Side-chain swaps in an antibody Fv against a Bacillaceae glyoxalase-family protein

The target is a glyoxalase/bleomycin resistance protein/dioxygenase from Bacillaceae: MVLKRLDTVCLMVKDIERAGCWYEKSLDLKEVFRGNGYRVLAPEAGGVPITLEEGVPESGGSYPIFFVENAEQVHDALKQRGVKTSAVQTDKDNRFFDFWDPDGNRMQVCYYIE

The starting Fv, with VH and VL each numbered sequentially: VH: DVQLQESGPSLVKPSQTLSLTCSVTGDSIAGGLWSWIRKFPGNRLEYMGFVLNGYKIKYNPSLKSRISITRDTSKNQYYLDLNSVTTEDTATYYCANLVDDYWGQGTLVTVSA VL: DIVLTQSPATLSVTPGNSVSLSCRASQSIDDALHWYQQKSHESPRLLIKYASQSISGIPSRFSGSGSGTDFTLSINSVETEDFGMYFCQQNFGFQITFGGGTKLEIK

Predicted complex (target, then binder):
């Protein structure tokens, strides 16, 4: 058995129309497809897209982490857009912070020297 | 400023493979949805296939046995191969990013003996 | 496969009059329907996205409506620059298809 790739990450949202707008405006993602109760949004730079699925958001478990070139700049941009964020933290060479969508889905931004 | 440009032969003989290149400047093809579309002489558009974010490739089922879409991100190009062409494959071929509404100028390919 | 059926195939109109172009999907596609214009010797351009959402730079005389299976593009007070081909396109469920097109021509 061979898993070919991670195809997408699904996040549950209460109102898919409102959430779709938020992800496009706040995270600069682009919607590429819609289906029954879901929308697929792609980061501009490529990589695994996010799928928003209408349903009951749940806390816990797994969360997506986005790599960025400058964690402080992204942190400032998200705060200016009204996004709930944690403080920027450092773990040796890693810079990171958490952020949440309006439904409480946790996500993270990270940077590290490659 | 994003630009797409199709290149390849304007005349192909029946039973041969039609091969086209889309060269993209101003944006990276590693992300986004990149497509091939063709317009027949009767002004009908046909969606041929796409690559999404470098990983998902899907073809129009009517072409599935003859079509291949590939890419080279280091050259920022993606490609169309259509095998075993007939005169019914005569069309203007476009590369496009439908999400952002970027289109090439189109290239007319005539399939003729 | 999701089939989009456009009607009429040809629509003749005198400039200044208003017209409606129809697109019908073979199954429900929610609002995942988009409208394009293609003039002679030009590439297509997007007029309306997601059934009814306007596009920056497109004249306000173009508007869209519908959901599910039946969609309409309306052009109020057609201008001479509006003649050409009009296509609907859908992107529901990782599928992309175009309708057969409607030719808008001068009466």
């Amino acid at each position: 058995m061979v898993l070919k790739r991670l195809d997408t990450v699904c996040l549950m949202v209460k109102d898919i129309e409102r959430a779709g707008c938020w992800y496009e405006k706040s995270l600069d993602l682009k919607e590429v497809f819609r289906g029954n109760g879901y929308r697929v949004l792609a980061p501009e730079a490529g990589g695994v897209p996010i799928t928003l699925e209408e349903g009951v958001p749940e806390s816990g478990g797994s969360y997506p982490i986005f790599f960025v070139e400058n964690a402080e700049q992204v942190h400032d941009a998200l705060k200016q857009r009204g996004v709930k964020t944690s403080a920027v933290q450092t773990d040796k060479d890693n810079r990171f912070f958490d952020f949440w969508d309006p439904d409480g889905n946790r996500m993270q931004v990270c940077y590290y020297i490659e | 400023d994003v630009q797409l440009q199709e290149s390849g032969p304007s005349l192909v003989k029946p039973s041969q493979t039609l091969s086209l290149t889309c060269s993209v400047t101003g944006d990276s093809i590693a992300g986004g949805l990149w497509s091939w579309i063709r317009k027949f002489p009767g002004n009908r558009l046909e969606y041929m296939g796409f690559v999404l974010n470098g990983y998902k490739i899907k073809y129009n089922p009517s072409l599935k046995s003859r079509i291949s879409i590939t890419r080279d991100t280091s050259k920022n190009q993606y490609y169309l191969d259509l095998n075993s062409v007939t005169t019914e494959d005569t069309a203007t071929y476009y590369c496009a990013n439908l999400v952002d509404d970027y289109w090439g100028q189109g290239t007319l390919v005539t399939v003729s003996a | 496969d999701i089939v989009l059926t456009q009607s009429p195939a040809t629509l003749s109109v005198t400039p200044g009059n208003s017209v409606s172009l129809s697109c019908r999907a073979s199954q429900s596609i929610d609002d995942a329907l988009h409208w394009y214009q293609q003039k002679s010797h030009e590439s297509p351009r997007l007029l309306i996205k997601y059934a009814s959402q306007s596009i920056s730079g497109i004249p306000s005389r173009f508007s869209g409506s519908g959901s599910g299976t039946d969609f309409t593009l309306s052009i109020n007070s057609v201008e001479t620059e509006d003649f050409g081909m009009y296509f609907c396109q859908q992107n529901f469920g990782f599928q992309i298809t175009f309708g057969g097109g409607t030719k808008l021509e001068i009466k």

All structures and binding effects here are computed, and it would take experiments to confirm them.

The first variant is VH p.Phe50Met, in CDR-H2, and predicted affinity falls sharply. VH Phe50 rests against target Phe33, whereas the methionine version yields no reliable model of the complex. Methionine is also hydrophobic, but its flexible chain is probably a poor substitute for a flat ring meeting another ring. The starting design remains the reference, the best design so far.

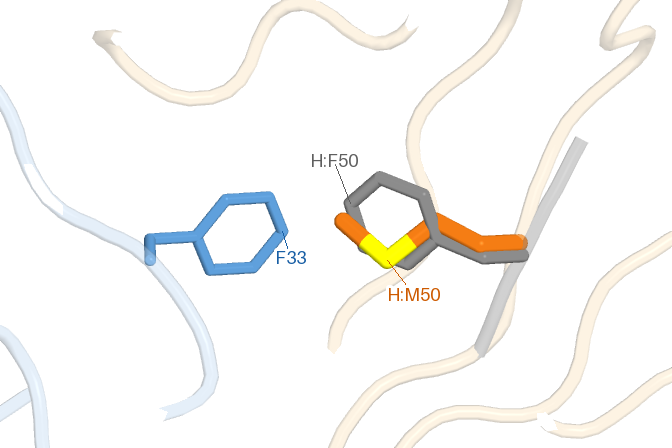
VH p.Phe50Met beside target Phe33, with the old side chain in gray, the new one in orange and the target in blue. The close-ups each come from a single predicted structure, whose polar contacts are dashed; a bond that most other predictions lack is treated as absent in the text.

With VL p.Asp31Glu/p.Gly93Asp, predicted affinity rises. In CDR-L3, VL Asp93 keeps the backbone hydrogen bond that glycine makes with target Arg34 and adds a hydrogen bond to target Tyr38. In CDR-L1, VL position 31 gives up its salt bridge to target Arg34, but neighboring VL Asp30 takes over the pairing. The arginine thus keeps an acidic partner while a new polar contact appears, a plausible gain that cannot be assigned to either swap alone. Both enter the reference.

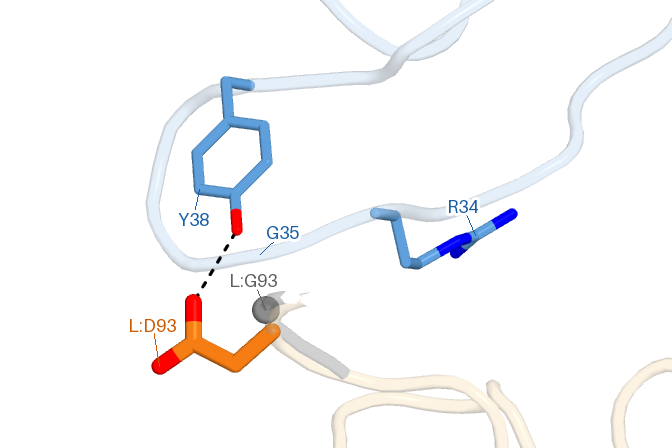
VL p.Gly93Asp with target Arg34, Gly35 and Tyr38.

VL p.Phe92Pro, in CDR-L3, is predicted to be severely damaging. The phenylalanine lies along target Arg34, Gly35 and Asn36, and with proline the Fv cannot be placed with confidence. Proline removes the broad aromatic surface and also constrains the backbone, so either effect could be responsible.

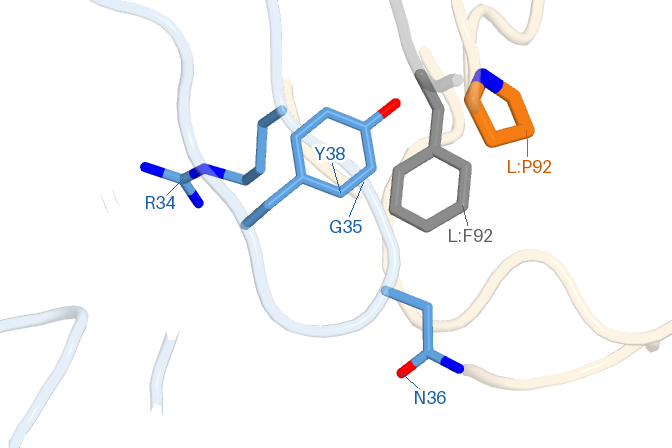
VL p.Phe92Pro with target Arg34, Gly35, Asn36 and Tyr38.

At the same position, VL p.Phe92Gln gives much lower predicted affinity than the reference. Again no dependable bound structure emerges. Glutamine has none of proline's backbone restrictions, which suggests that the shared problem is losing the ring that covers target Arg34 through Asn36.

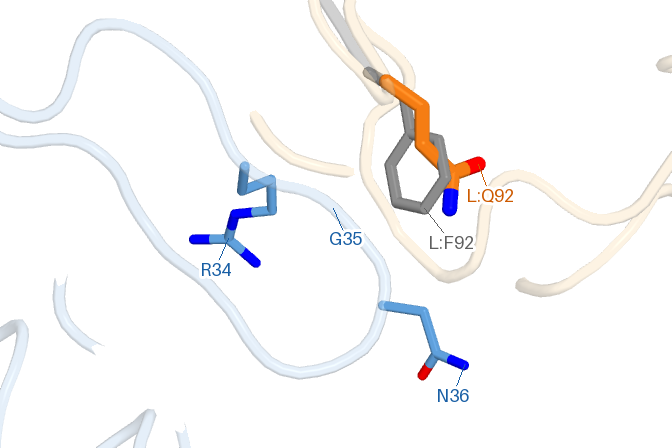
VL p.Phe92Gln with target Arg34, Gly35 and Asn36.

The pair VH p.Lys56Tyr/p.Val99Trp is predicted to be tolerated, with essentially no net change. In CDR-H2, VH position 56 trades a salt bridge with target Asp7 for packing against target Asp7 and Pro49. In CDR-H3, the tryptophan retains valine's contacts with target Lys30 and Val32 and extends to target Ala42 and Glu44. Meanwhile VH Leu33 loses touch with target Phe33, and VH Tyr55 loses its hydrogen bond to the target Asp7 backbone. Gains and losses may simply cancel, and neither swap is kept.

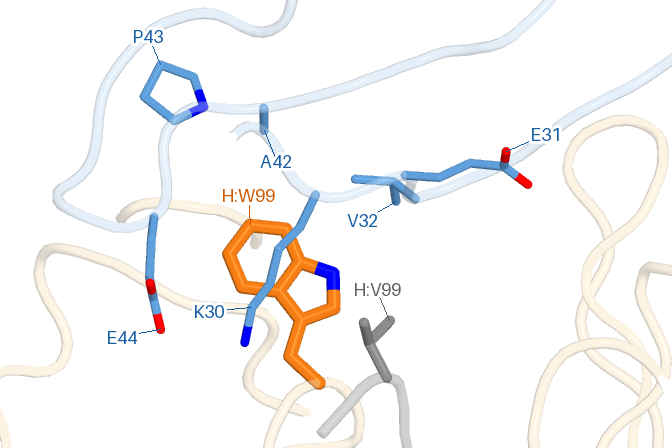
VH p.Val99Trp among target Lys30, Val32, Ala42 and Glu44.

Next comes VH p.Gly31Thr, in CDR-H1, for which predicted affinity is lower. The glycine only grazes the target loop from Pro43 to Gly46. Threonine settles against target Ala45 and Gly46, but VH Asn53 loses its own contact with that glycine. The added side chain may be displacing a useful neighbor.

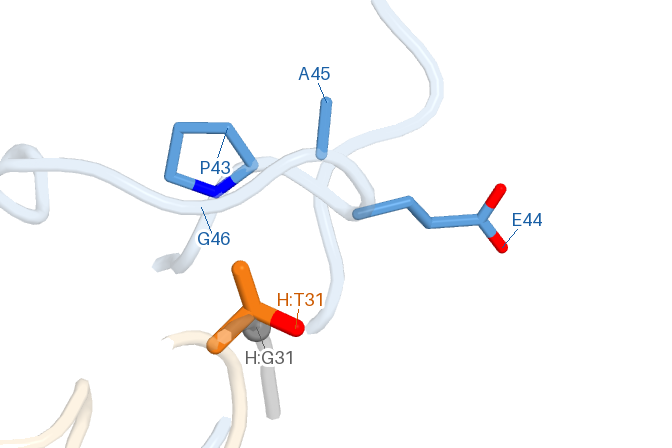
VH p.Gly31Thr beside the target loop from Pro43 to Gly46.

Combining VH p.Leu33Ala/VL p.Phe92Gln is predicted to be very harmful. In the reference, VH Leu33 of CDR-H1 touches target Phe33 and VL Phe92 covers target Arg34 through Asn36, but this variant has no trustworthy binding geometry to compare. Since the glutamine swap causes a large predicted loss by itself, the effect of the alanine remains unknown.

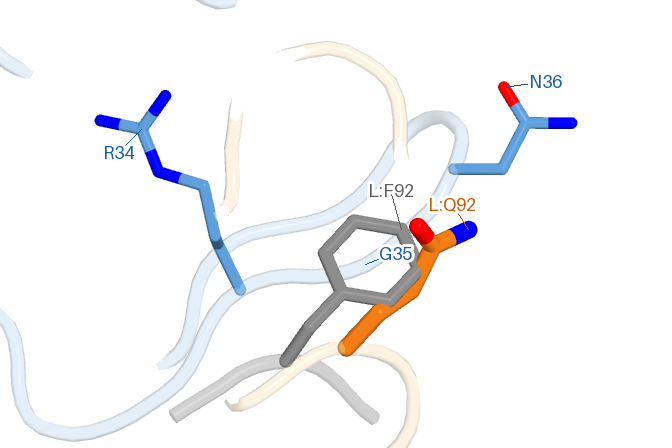
VL p.Phe92Gln, one swap of the pair, with target Arg34, Gly35 and Asn36.

For VH p.Asn53Leu/VL p.Asp30Met, predicted affinity falls. VH Asn53, in CDR-H2, hydrogen-bonds to the backbone of target Gly47. Leucine contacts target Ala42, Gly46 and Pro49, but its side chain cannot make that bond. The methionine abandons the salt bridge to target Arg34 and merely brushes target Gly35 and Asn36, although VL Glu31 steps in to pair with the arginine. Trading polar contacts for hydrophobic groups probably costs something at one or both sites.

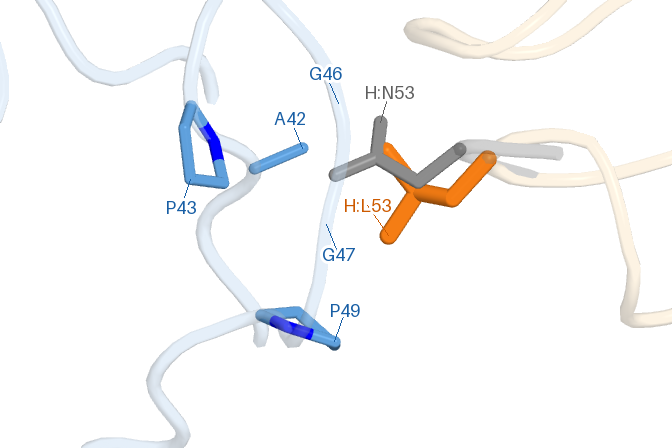
VH p.Asn53Leu with target Ala42, Gly46, Gly47 and Pro49.

The variant VH p.Gly31Tyr/VL p.Asn91Arg is predicted to be damaging. Like threonine before it, the tyrosine meets target Ala45 and Gly46 while VH Asn53 loses contact with the latter. In CDR-L3, VL Arg91 stays against target Phe33 but lacks the asparagine's hydrogen bond to the target Val32 backbone. Either swap could account for the decline.

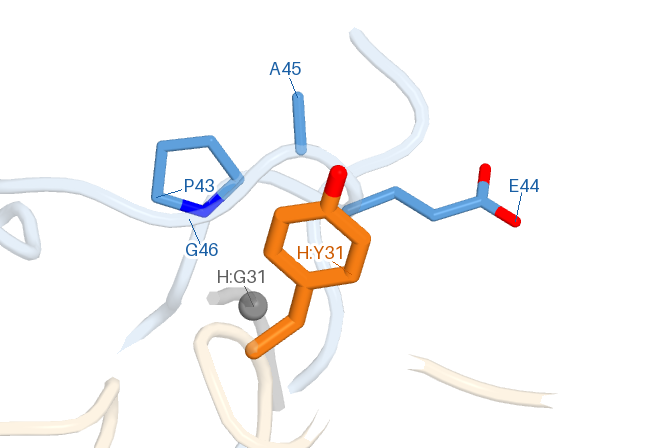
VH p.Gly31Tyr with target Pro43, Glu44, Ala45 and Gly46.

With VH p.Asn53Val/VL p.Ile96Trp, predicted affinity is lower. Valine still touches target Gly47, but loses the hydrogen bond there and the contact with target Gly46. The tryptophan in CDR-L3 meets target Phe33 as isoleucine does, yet VL Asn91 no longer packs against that ring and VL Phe94 parts from target Val40. Crowding by the larger side chain and the missing hydrogen bond are both plausible causes.

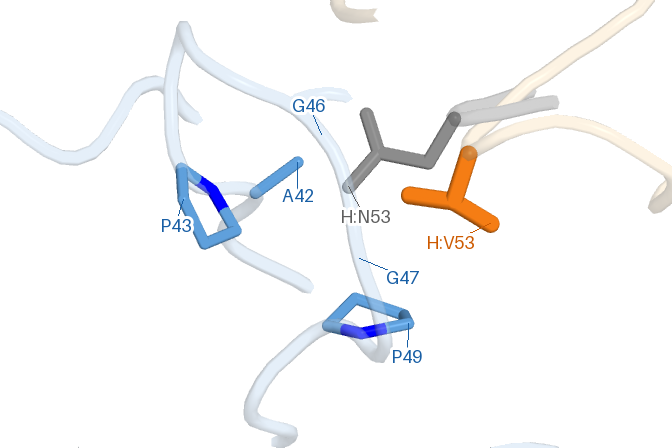
VH p.Asn53Val near target Ala42, Gly46, Gly47 and Pro49.

VL p.Phe92Thr is predicted to be harmful, though less so than proline or glutamine. Threonine hydrogen-bonds to the backbone of target Arg34 in place of the ring's packing. That arginine also loses its salt bridge with VL Asp30 and its backbone bond with VL Asp93. New contacts, from VH Tyr55 to target Gly47 and from the VL Asp93 backbone to target Tyr38, apparently do not compensate. The phenylalanine may help organize its neighbors as well as cover the target.

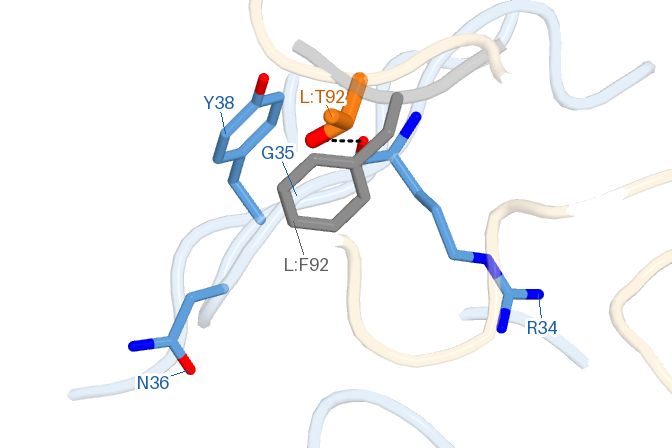
VL p.Phe92Thr with target Arg34, Gly35, Asn36 and Tyr38.

The combination VH p.Asn53Tyr/VL p.Phe94Tyr is predicted to be advantageous. VH Tyr53 gives up the hydrogen bond to target Gly47, but lies against target Gly47 and Pro49 and hydrogen-bonds to target Arg5 and the Asp7 backbone. VH Tyr55 in turn loses its packing on that arginine and its bond to that backbone. Unlike leucine or valine, tyrosine offers both a packing surface and a polar tip, which may be why it fits. In CDR-L3, VL Tyr94 keeps target Phe33 and Val40 as partners but drops target Tyr38. The two contributions are not separated, and both swaps join the reference.

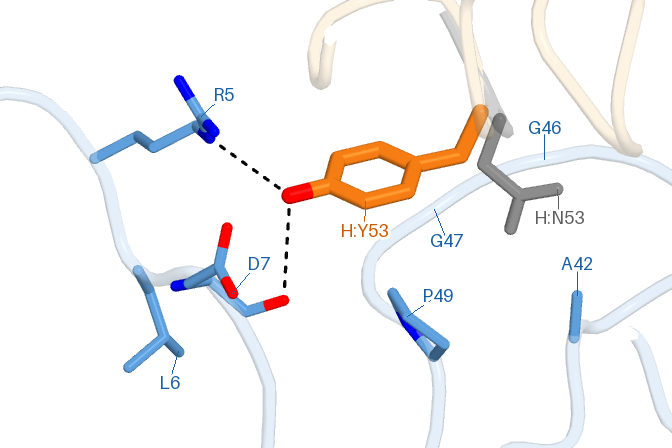
VH p.Asn53Tyr with target Arg5, Asp7, Gly47 and Pro49.

When VL p.Asn91Arg is made alone on this reference, predicted affinity falls. Contact with target Phe33 survives, but the hydrogen bond to the target Val32 backbone again disappears. VH Tyr53 also loses its hydrogen bonds to target Arg5 and Asp7, and exchanges target Gly47 for Ala42. The short amide seems better suited to the target strand than a long, charged chain, so arginine probably contributes to the earlier paired loss too.

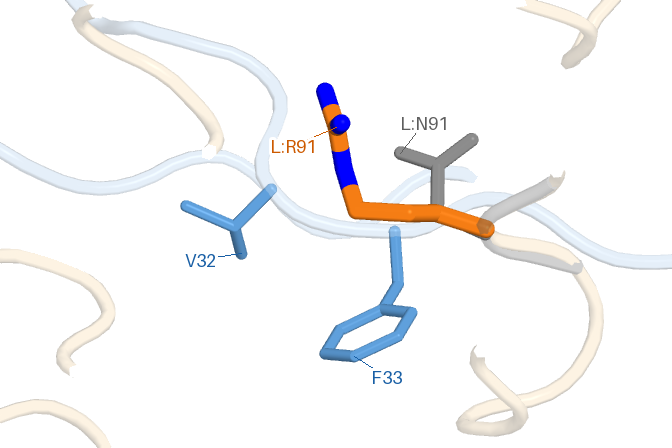
VL p.Asn91Arg beside target Val32 and Phe33.

VL p.Glu31Pro/p.Tyr50Leu is predicted to be highly damaging. VL Tyr50, in CDR-L2, hydrogen-bonds to target Glu31 and leans on both that residue and target Arg34, while leucine keeps only the arginine contact. VL Pro31 gains packing against the arginine as VL Asp30 loses it, and VH Tyr53 loses its bonds to target Arg5 and Asp7. Removing the tyrosine's ring and hydroxyl is a likely cause, but the proline could also distort CDR-L1.

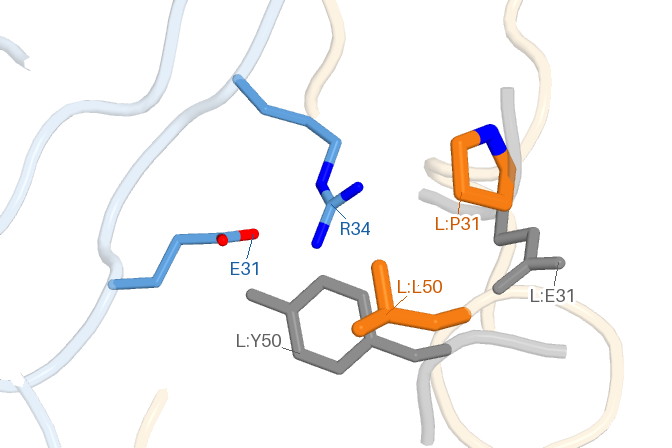
VL p.Glu31Pro/p.Tyr50Leu with target Glu31 and Arg34.

With VH p.Leu52Phe, in CDR-H2, predicted affinity is higher. Leucine packs only against target Val32, whereas phenylalanine spans target Val32, Phe33, Val40, Ala42 and Pro49, while VH Lys56 loses some packing on target Asp7. The larger ring appears to fill out a hydrophobic patch that leucine leaves partly uncovered, and the swap is kept.

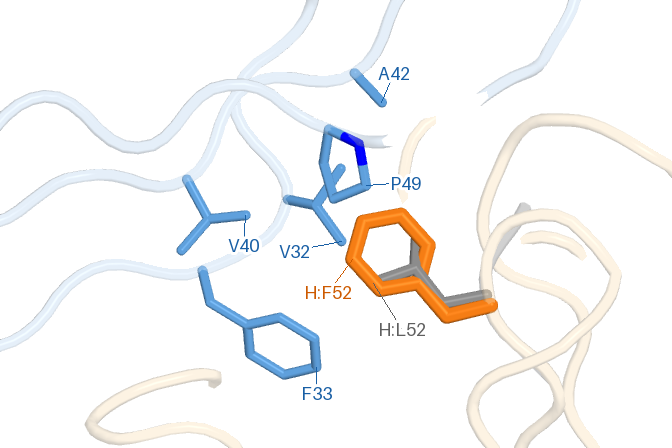
VH p.Leu52Phe among target Val32, Phe33, Val40, Ala42 and Pro49.

The best design overall carries VH p.Leu52Phe/p.Asn53Tyr and VL p.Asp31Glu/p.Gly93Asp/p.Phe94Tyr. Its predicted affinity is far higher than that of the starting Fv, and its interface is modelled with confidence.

Its sequence is: VH: DVQLQESGPSLVKPSQTLSLTCSVTGDSIAGGLWSWIRKFPGNRLEYMGFVFYGYKIKYNPSLKSRISITRDTSKNQYYLDLNSVTTEDTATYYCANLVDDYWGQGTLVTVSA VL: DIVLTQSPATLSVTPGNSVSLSCRASQSIDEALHWYQQKSHESPRLLIKYASQSISGIPSRFSGSGSGTDFTLSINSVETEDFGMYFCQQNFDYQITFGGGTKLEIK

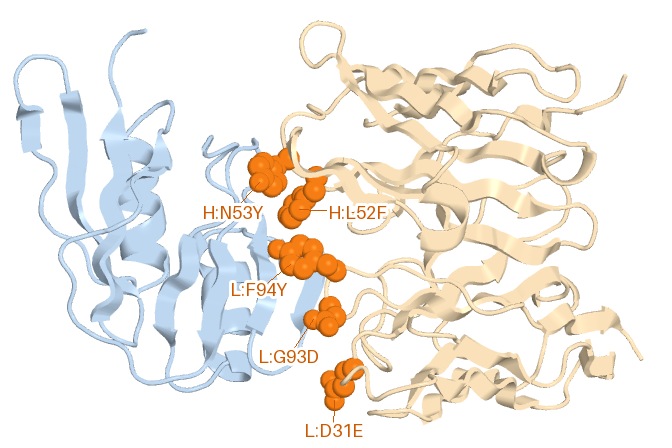
The final complex, with the target in pale blue, the Fv in pale orange and the side chains that differ from the start as orange spheres.

For this target, the predictions favor aromatic coverage of the hydrophobic patch around target Val32 and Phe33. Single swaps support phenylalanine at both VH 50 and VH 52, with VH Leu33, VH Val99, VL Tyr94 and VL Ile96 completing the packing. Around target Arg34 they favor the ring of VL Phe92 and a nearby acid, here VL Asp30.

They also favor well-placed hydrogen bonds, most clearly from VL Asn91 to the target Val32 backbone. On the evidence of paired swaps only, the same goes for VL Tyr50 with target Glu31, VL Asp93 with target Tyr38, and VH Tyr53 with target Arg5 and Asp7. Salt bridges from VH Asp100 to target Lys30 and from VH Lys56 to target Asp7 round out the modelled interface, though neither is shown to be essential.

The predictions argue against removing the ring at VH 50 or VL 92 and against arginine at VL 91. More tentatively, they disfavor enlarging VH Gly31 or VL Ile96 and putting aliphatic side chains at VH 53. Extra bulk looks most useful where it reaches hydrophobic surface while leaving the target's polar groups with partners.